# Designing a minibinder for UPF0102 protein GGQ54_002907

The target is GGQ54_002907, a UPF0102 family protein from Actinomycetes. Its site consists of one face of a helix, a neighbouring strand rich in arginine, and the loops beside them.

Target sequence: MGVGNARIALGRHGEDLAAELLQASGFVVLERNWRCAAGEVDIIARDVAADAVVFCEVKARRGLGFGDPLESITADKLRRLRRLAGHWLAAHDAGPTRIRLDAIGVLLGGPRPRLRHVRGIG

Starting binder, 69 residues: MPRRLTDDEIEERHDELVSQGNTDGVIELARQAIRGAMGGSETISLEVLRLFADFFKANPEVFARFIAR

Predicted complex (target, then binder):
């Protein structure tokens, strides 16, 4: 498998595991890899307990590399994610809806994959 | 409350609580492990996550109590 294919497979595997975490946490997954002209959101889910639609960025790493996978989420990414949330709400004619931006880090390089979920990144 | 358990300790405690029929204990253990990961300061292993997910799948009324505030 080439390097590009390995990166795509790593990202897809990380998103599968992130969805498992969200579902076990009581979230309902609404969309995966949702696209519009402005970009793409990895996972959109409803946090049932909080009554919020959550726009979630997933970062997967094989091994520790150069630190926490969530350290790569920049202010520019947060701005884009907020813009994409607006597009999703408009496309679904949602009206007043509480939203939240979250991130999930997935570490795949050890003997046991590990996950970390940060609520309210922006 | 214990601060943090290892994966093996969580698995052992889960088995004990299930064998005792202590669903309140399973809920509290799951809250510590899963919600600790949701706070961003801790991680959860996939194996521990699936341990709770499988239990909640088999016991949906317990899952409803787990996700209630």
């Amino acid at each position: 498998m080439g390097v590009g294919n390995a990166r795509i497979a790593l990202g897809r595997h990380g998103e599968d595991l992130a969805a498992e975490l969200l579902q076990a946490s009581g979230f309902v997954v609404l969309e995966r890899n949702w696209r519009c002209a402005a970009g793409e959101v990895d996972i959109i889910a409803r946090d049932v307990a909080a009554d919020a639609v959550v726009f979630c960025e997933v970062k997967a790493r094989r091994g520790l590399g150069f630190g926490d996978p969530l350290e790569s989420i920049t202010a520019d990414k947060l701005r884009r994610l907020r813009r994409l949330a607006g597009h999703w709400l408009a496309a679904h004619d949602a009206g007043p809806t509480r939203i939240r931006l979250d991130a999930i880090g997935v570490l795949l390089g050890g003997p046991r994959p590990r996950l970390r979920h940060v609520r309210g990144i922006g | 409350m214990p601060r943090r358990l290892t994966d093996d300790e969580i698995e052992e405690r889960h088995d004990e609580l299930v064998s005792q029929g202590n669903t309140d204990g399973v809920i509290e253990l799951a809250r510590q492990a899963i919600r600790g990961a949701m706070g961003g300061s801790e991680t959860i292993s996939l194996e521990v996550l699936r341990l709770f997910a499988d239990f909640f799948k088999a016991n949906p009324e317990v899952f409803a109590r787990f996700i209630a505030r």

The target helix presents L17, E20, L21, A24 and S25, followed by G26 in a loop. P113 leads into the strand, which carries R114, L115, R116, H117 and R119. The binder lays the loop between its second and third helices along that strand, while its third and fourth helices face the target helix.

All structures and binding effects described here are computed by a structure prediction model, and none is measured in a laboratory. Each mutant is made from and compared with the baseline, the best design so far. Substitutions are always in the binder.

## The helix face and the start of the strand

What do D7L and R50D do? Binder D7, in helix 1, forms a salt bridge with target R114, and binder R50, in helix 3, forms one with target E20.

Prediction: The mutant is a far poorer predicted binder, with no reliable placement on the target. Both charge pairs are removed, and aspartate probably repels E20.

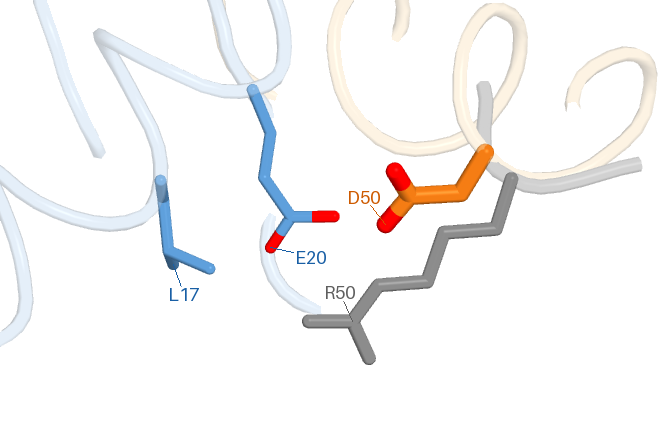
R50D overlaid on the baseline pose near L17 and E20, with the old side chain gray, the new one orange and these target residues blue. In every panel, a dashed line is a polar contact in that particular model; some don't hold up in repeat predictions, and the text doesn't count them.

How do I44T and L46F fare? Binder loop residue I44 rests on target L115, and L46 in helix 3 rests on target L17 and P113. Their backbones hydrogen-bond to L115 and P113, respectively.

Prediction: The calculation strongly disfavors the pair and settles on no convincing complex. Threonine may supply too little nonpolar surface, or phenylalanine too much bulk.

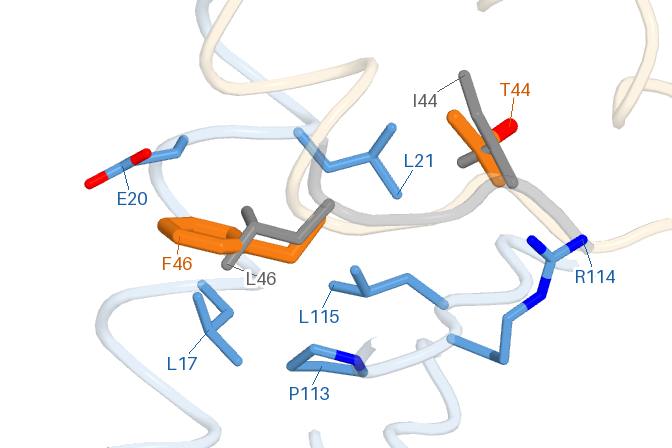
L46F and I44T with target L17, L21, P113 and L115.

What follows from T43S and L46P? Binder loop residue T43 lies against target R114, L115 and R116 and hydrogen-bonds to R114, while L46 covers target L17 and P113.

Prediction: This is a better predicted binder, and it becomes the baseline. S43 touches only R114. P46 lacks the amide hydrogen for the backbone bond to P113, but nestles against L17, P113 and L115. Elsewhere, binder A53 reaches target E20, and binder E47 loses its salt bridge with target R112. Proline may suit this nonpolar patch and steady the start of helix 3, though its effect cannot be separated from serine's.

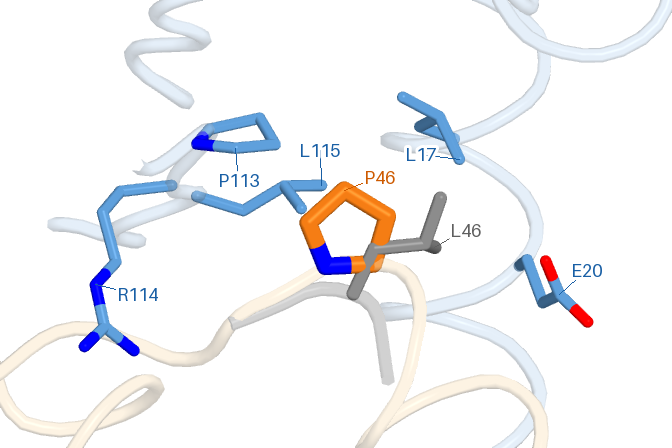
L46P with target L17, P113 and L115.

What happens with L49H and A53S, both in helix 3? L49 sits against target E20 and L21, and A53 touches E20.

Prediction: The mutant is far inferior by the score, and its docking is uncertain. Burying a polar histidine beside L21 is a plausible cost, although serine may contribute.

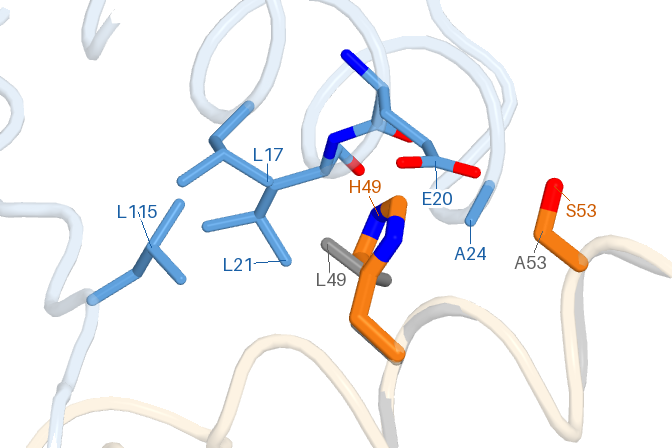
L49H and A53S overlaid on the baseline pose near target E20, L21 and A24.

What about I34F and L49Y? I34, in helix 2, contacts target S25, while L49 meets target E20 and L21.

Prediction: These substitutions are heavily disfavored by the calculation. No dependable binding arrangement emerges, perhaps because the aromatic rings need more room than the aliphatic side chains they replace.

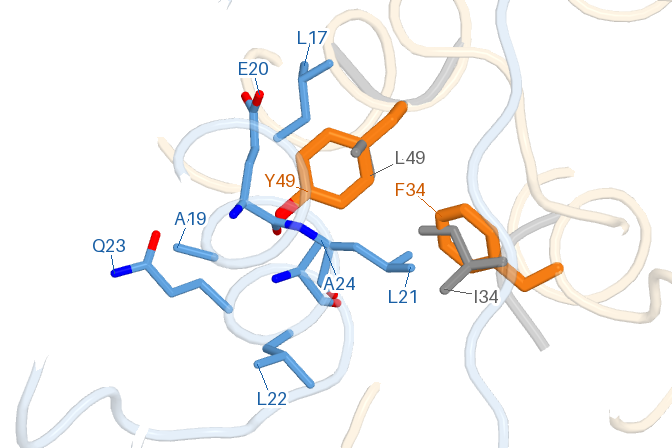
L49Y and I34F overlaid on the baseline pose near target E20, L21 and A24.

Where do P46Q and R50E lead? P46 covers target L17, P113 and L115, whereas R50 only grazes target E20 in this baseline.

Prediction: The result is a much poorer predicted binder that cannot be placed with confidence. Glutamine brings a polar group to a nonpolar patch and glutamate brings like charge toward E20, so either could be responsible.

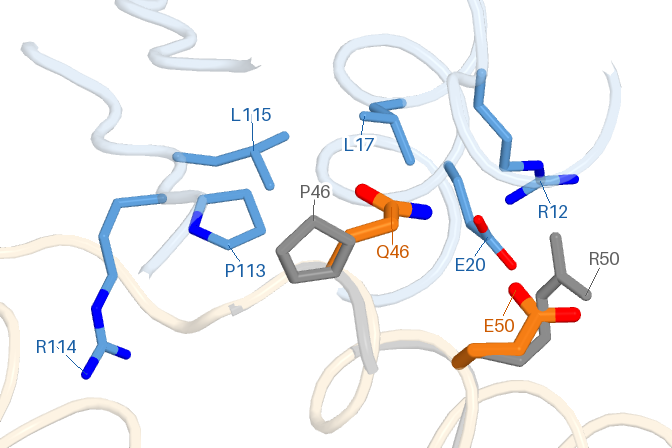
P46Q and R50E overlaid on the baseline pose near target L17, E20, P113 and L115.

## Polar partners on the strand and helix

What is the effect of M38T and A53S? Binder loop residue M38 lies across target L21, S25, F27 and H117, and A53 abuts target E20.

Prediction: The pair is favored by the calculation, and both substitutions join the baseline. T38 gives up L21 and F27, keeps S25 and H117, and hydrogen-bonds to target R119. S53 adds a hydrogen bond to E20. Small hydroxyl groups appear to suit these charged partners, though either substitution could account for the gain. Since A53S is tolerated here, L49H is the likelier cause of their earlier joint loss.

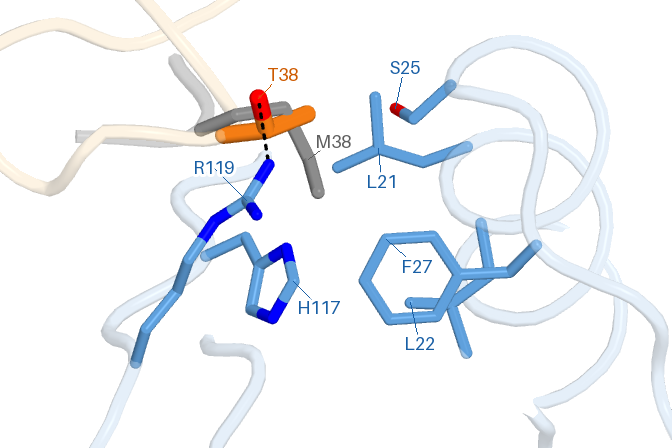
M38T with target L21, S25, F27, H117 and R119.

How does the binder respond to S45D and R50K? Loop residue S45 brushes target P113, R114 and L115, and R50 again forms a salt bridge with target E20.

Prediction: By the score, this mutant is far inferior. D45 makes only glancing contact with P113 and R114, and K50 scarcely reaches E20. Positive charge alone seems insufficient to preserve the bridge, and aspartate gains no charge pair in return.

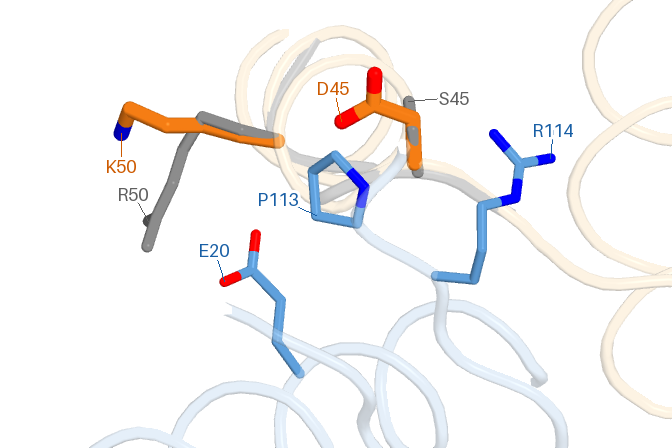
S45D and R50K with target E20, P113 and R114.

What if D7E and R50N replace the residues that form salt bridges with target R114 and E20?

Prediction: A far poorer predicted binder results, and it sits differently on the target. E7 skims target R82, while N50 touches target R98 and hydrogen-bonds to the backbone of I99. The original pairings may help to orient the binder.

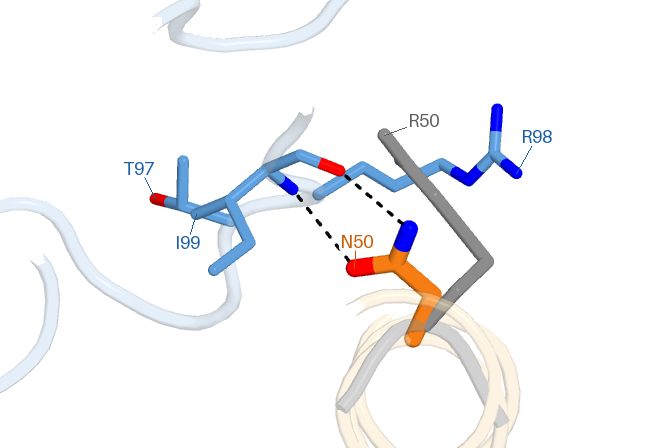
R50N near target T97, R98 and I99, with the old binder overlaid on the new pose.

## The strand edge and the patch around target P113

What do A37N and P46L bring? A37, in helix 2, shares a backbone hydrogen bond with target H117, and P46 contacts target L17, P113 and L115.

Prediction: The calculation disfavors this mutant. L46 keeps those contacts and restores the backbone bond to P113, but N37 has no lasting partner, and binder T38 loses its contact with H117 and its hydrogen bonds to target R119. A larger residue at 37 may displace the adjoining loop.

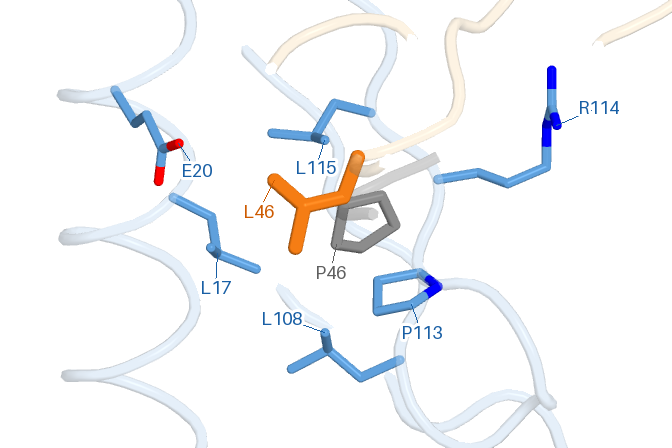
P46L with target L17, L108, P113 and L115.

How do the loop substitutions T38K and I44M compare with the baseline? T38 touches target S25 and H117 and hydrogen-bonds to R119, while the I44 backbone pairs with target L115.

Prediction: They make a much poorer predicted binder, with no well-defined position on the target. Lysine may repel R119, and losing two beta-branched residues may loosen the loop.

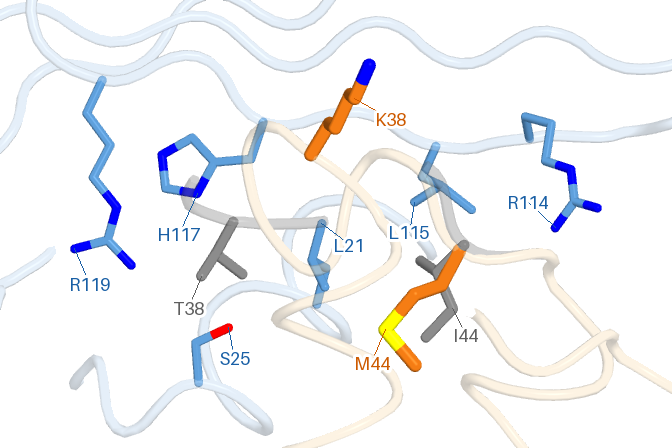
T38K and I44M overlaid on the baseline pose near target S25, L115, H117 and R119.

What comes of A37L and R50K? A37 supplies a backbone bond to target H117, and R50 the salt bridge to target E20.

Prediction: The mutant is inferior by the score. Neither new residue holds a steady contact, although binder K57 now pairs with E20. Binder T38 again loses H117 and its bonds to target R119, which suggests that added bulk at 37 disturbs its neighbour.

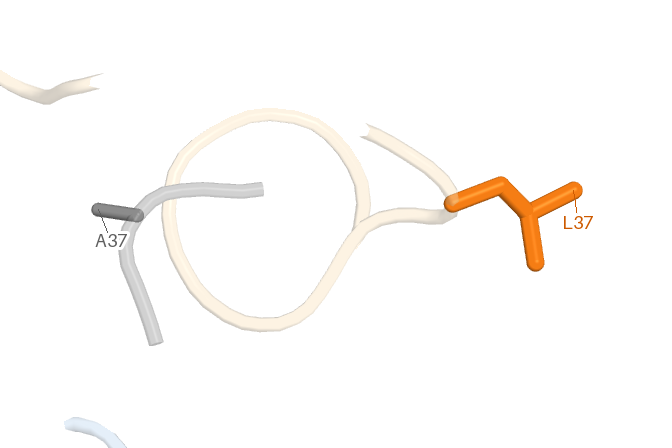
A37L with the old binder overlaid on the new pose and no target residue near enough to draw.

What changes with D7Y and S53N? D7 pairs with target R114, and S53 touches and hydrogen-bonds to target E20.

Prediction: The combination is strongly disfavored by the calculation, which finds no trustworthy pose. Tyrosine cannot form the salt bridge, and asparagine may fit less well than serine beside E20.

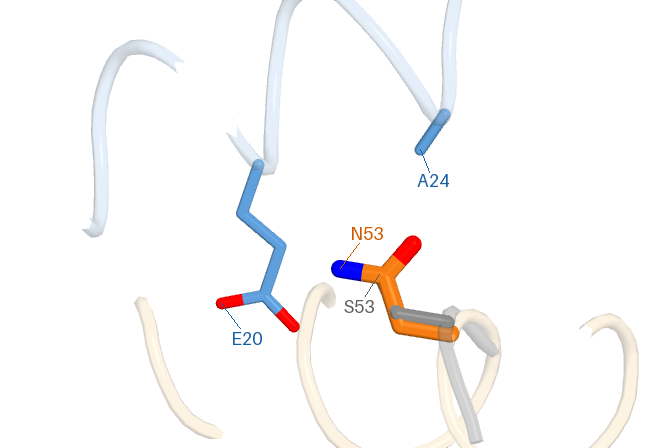
S53N overlaid on the baseline pose near target E20 and A24.

How does P46L fare alongside R69Q? P46 rests on target L17, P113 and L115, while the binder's terminal R69 has no regular target partner.

Prediction: This is a poorer predicted binder. L46 gains the backbone bond to P113 but leaves L115, and Q69 remains unengaged. Binder D7, D8 and E11 form salt bridges with target R112, yet the hydrogen bonds from binder G40 to target H117 and from binder S53 to target E20 disappear. Leucine, being at the interface, is the likelier cause of this rearrangement.

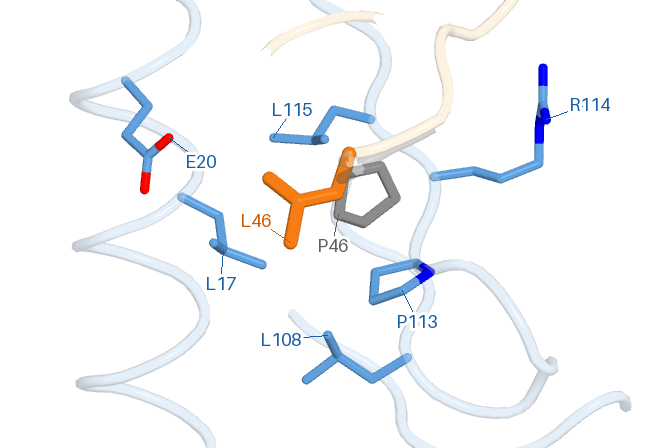
P46L with target L17, E20, P113 and L115.

What results from A37E and S43Q? A37 bonds to the backbone of target H117, and S43 leans on target R114.

Prediction: The score marks this mutant as inferior. Q43 moves to target R116, E37 has no stable contact, and binder T38 loses H117 and its bonds to target R119. The same losses accompany asparagine, leucine and glutamate at 37, pointing to size more than chemistry.

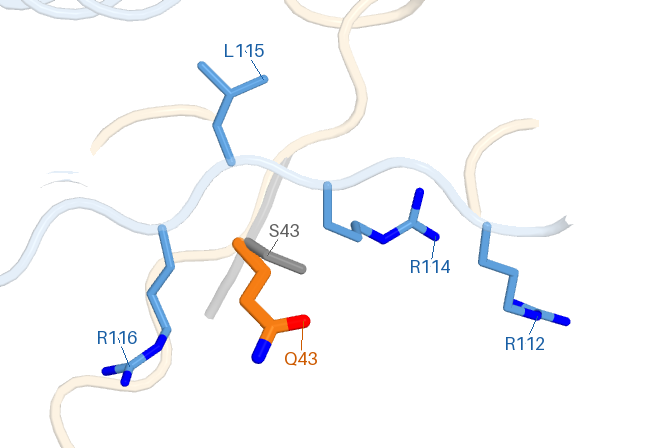
S43Q with target R112, R114, L115 and R116.

What happens when T38F accompanies P46L? T38 engages target S25, H117 and R119, and P46 meets target L17, P113 and L115.

Prediction: The calculation disfavors the pair by a wide margin. L46 keeps the patch covered, but F38 makes no sustained contact. Binder A37 and G40 lose their backbone bonds to H117, and binder S53 loses its hydrogen bond to target E20. The ring probably cannot fit where threonine sits, letting the loop come away from the strand.

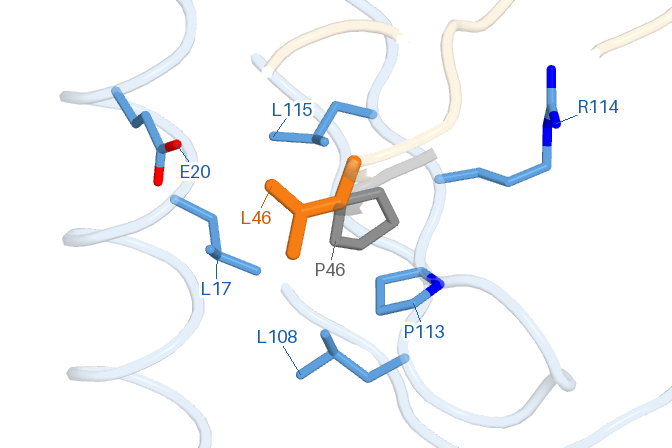
P46L with target L17, P113, R114 and L115.

## The target surface from E20 to G26

What do R50H and I67L do? R50 forms the salt bridge with target E20, and I67, in helix 4, rests on target G26.

Prediction: The mutant is superior by the score and becomes the baseline. H50 both lies against E20 and hydrogen-bonds to it, while L67 stays on G26. A salt bridge is thus dispensable here, and a close polar fit may serve instead, although the gain could also come from leucine.

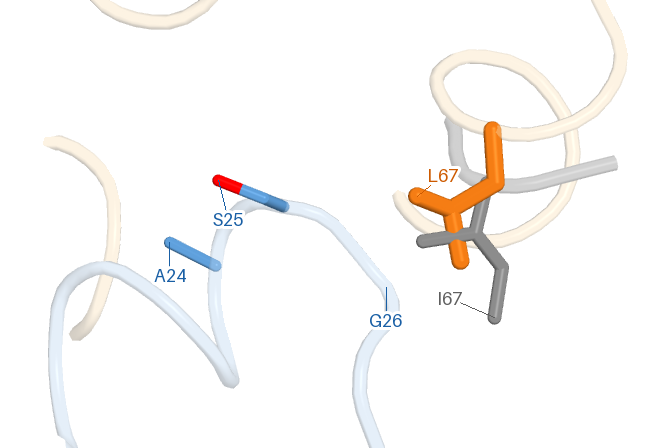
I67L with target A24, S25 and G26.

Where do E12R and F63H lead? E12, in helix 1, has no consistent target contact, and F63, in helix 4, touches target A24.

Prediction: The mutant is about equal by the score, so the baseline stays. R12 finds no partner, while H63 keeps A24 and hydrogen-bonds to its backbone. Binder L67 reaches target S25, but binder D54 approaches the like-charged target E20, possibly offsetting the gains.

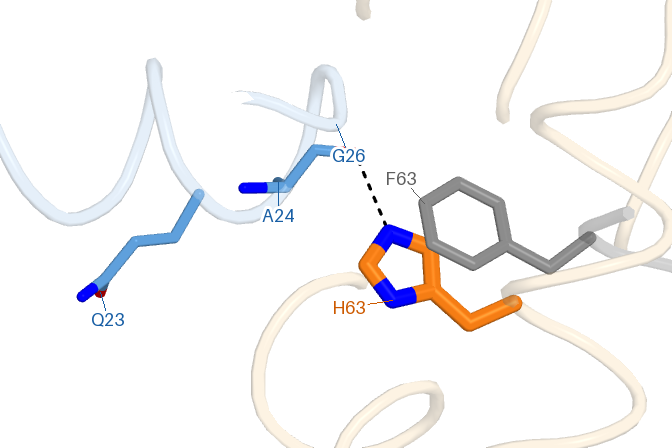
F63H with target Q23, A24 and G26.

What about S41K with F63H? Binder loop residue S41 lightly touches target R116, and F63 sits on target A24.

Prediction: The calculation has no clear preference, and neither substitution is kept. K41 has no steady contact, and H63 again bonds to the A24 backbone, with the same changes at binder D54 and L67. Position 63 appears to accept either ring.

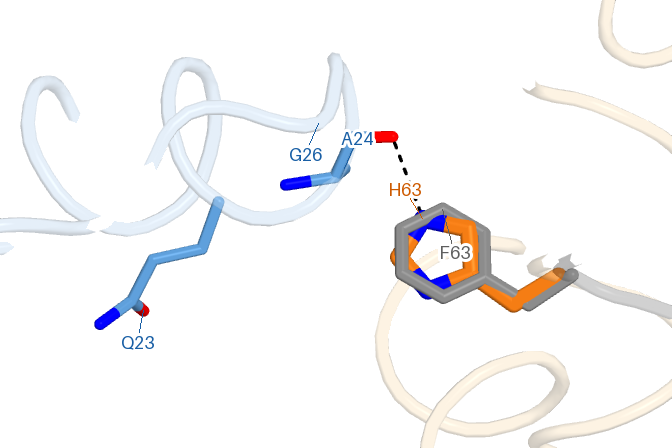
F63H beside target Q23, A24 and G26.

## What the target wants from a binder

The best design overall carries M38T, T43S, L46P, R50H, A53S and I67L. It is a far better predicted binder than the starting design, and its interface is modelled with confidence.

Final sequence: MPRRLTDDEIEERHDELVSQGNTDGVIELARQAIRGATGGSESISPEVLHLFSDFFKANPEVFARFLAR

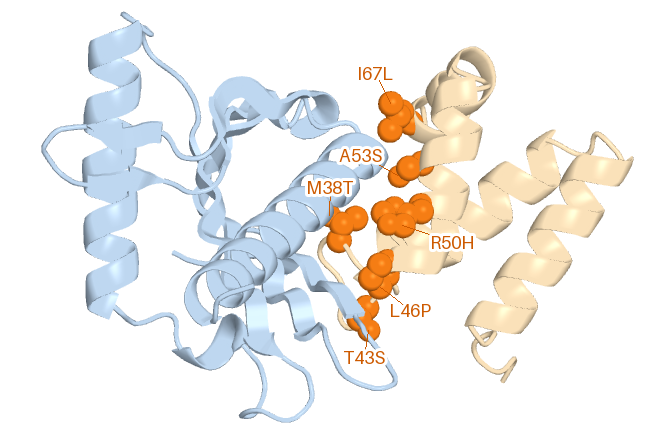
The whole final complex, with the target pale blue, the binder pale orange and side chains that differ from the start as orange spheres.

Because the substitutions come in pairs, preferences at single positions are inferences. Along the target strand, the predictions favor backbone pairing supported by small side chains. In the final design, binder A37 and G39 bond to the backbone of target H117, and binder I44 to that of target L115. Hydroxyl residues suit this loop, with T38 hydrogen-bonding to target H117 and R119, and S43 to target R114. Binder D7 supplies R114 with an opposite charge.

Against the target helix, the predictions favor compact nonpolar residues beside polar partners for E20. Binder P46 covers target L17, P113 and L115, and binder L49 meets target E20 and L21, while H50 and S53 hydrogen-bond to E20. Farther along, target A24 accepts phenylalanine or histidine at binder position 63, and target G26 takes an aliphatic residue at 67.

The predictions argue against enlarging binder A37, placing lysine or phenylalanine at 38, replacing P46 or D7, putting a ring at 49, and facing target E20 with an acidic residue at 50.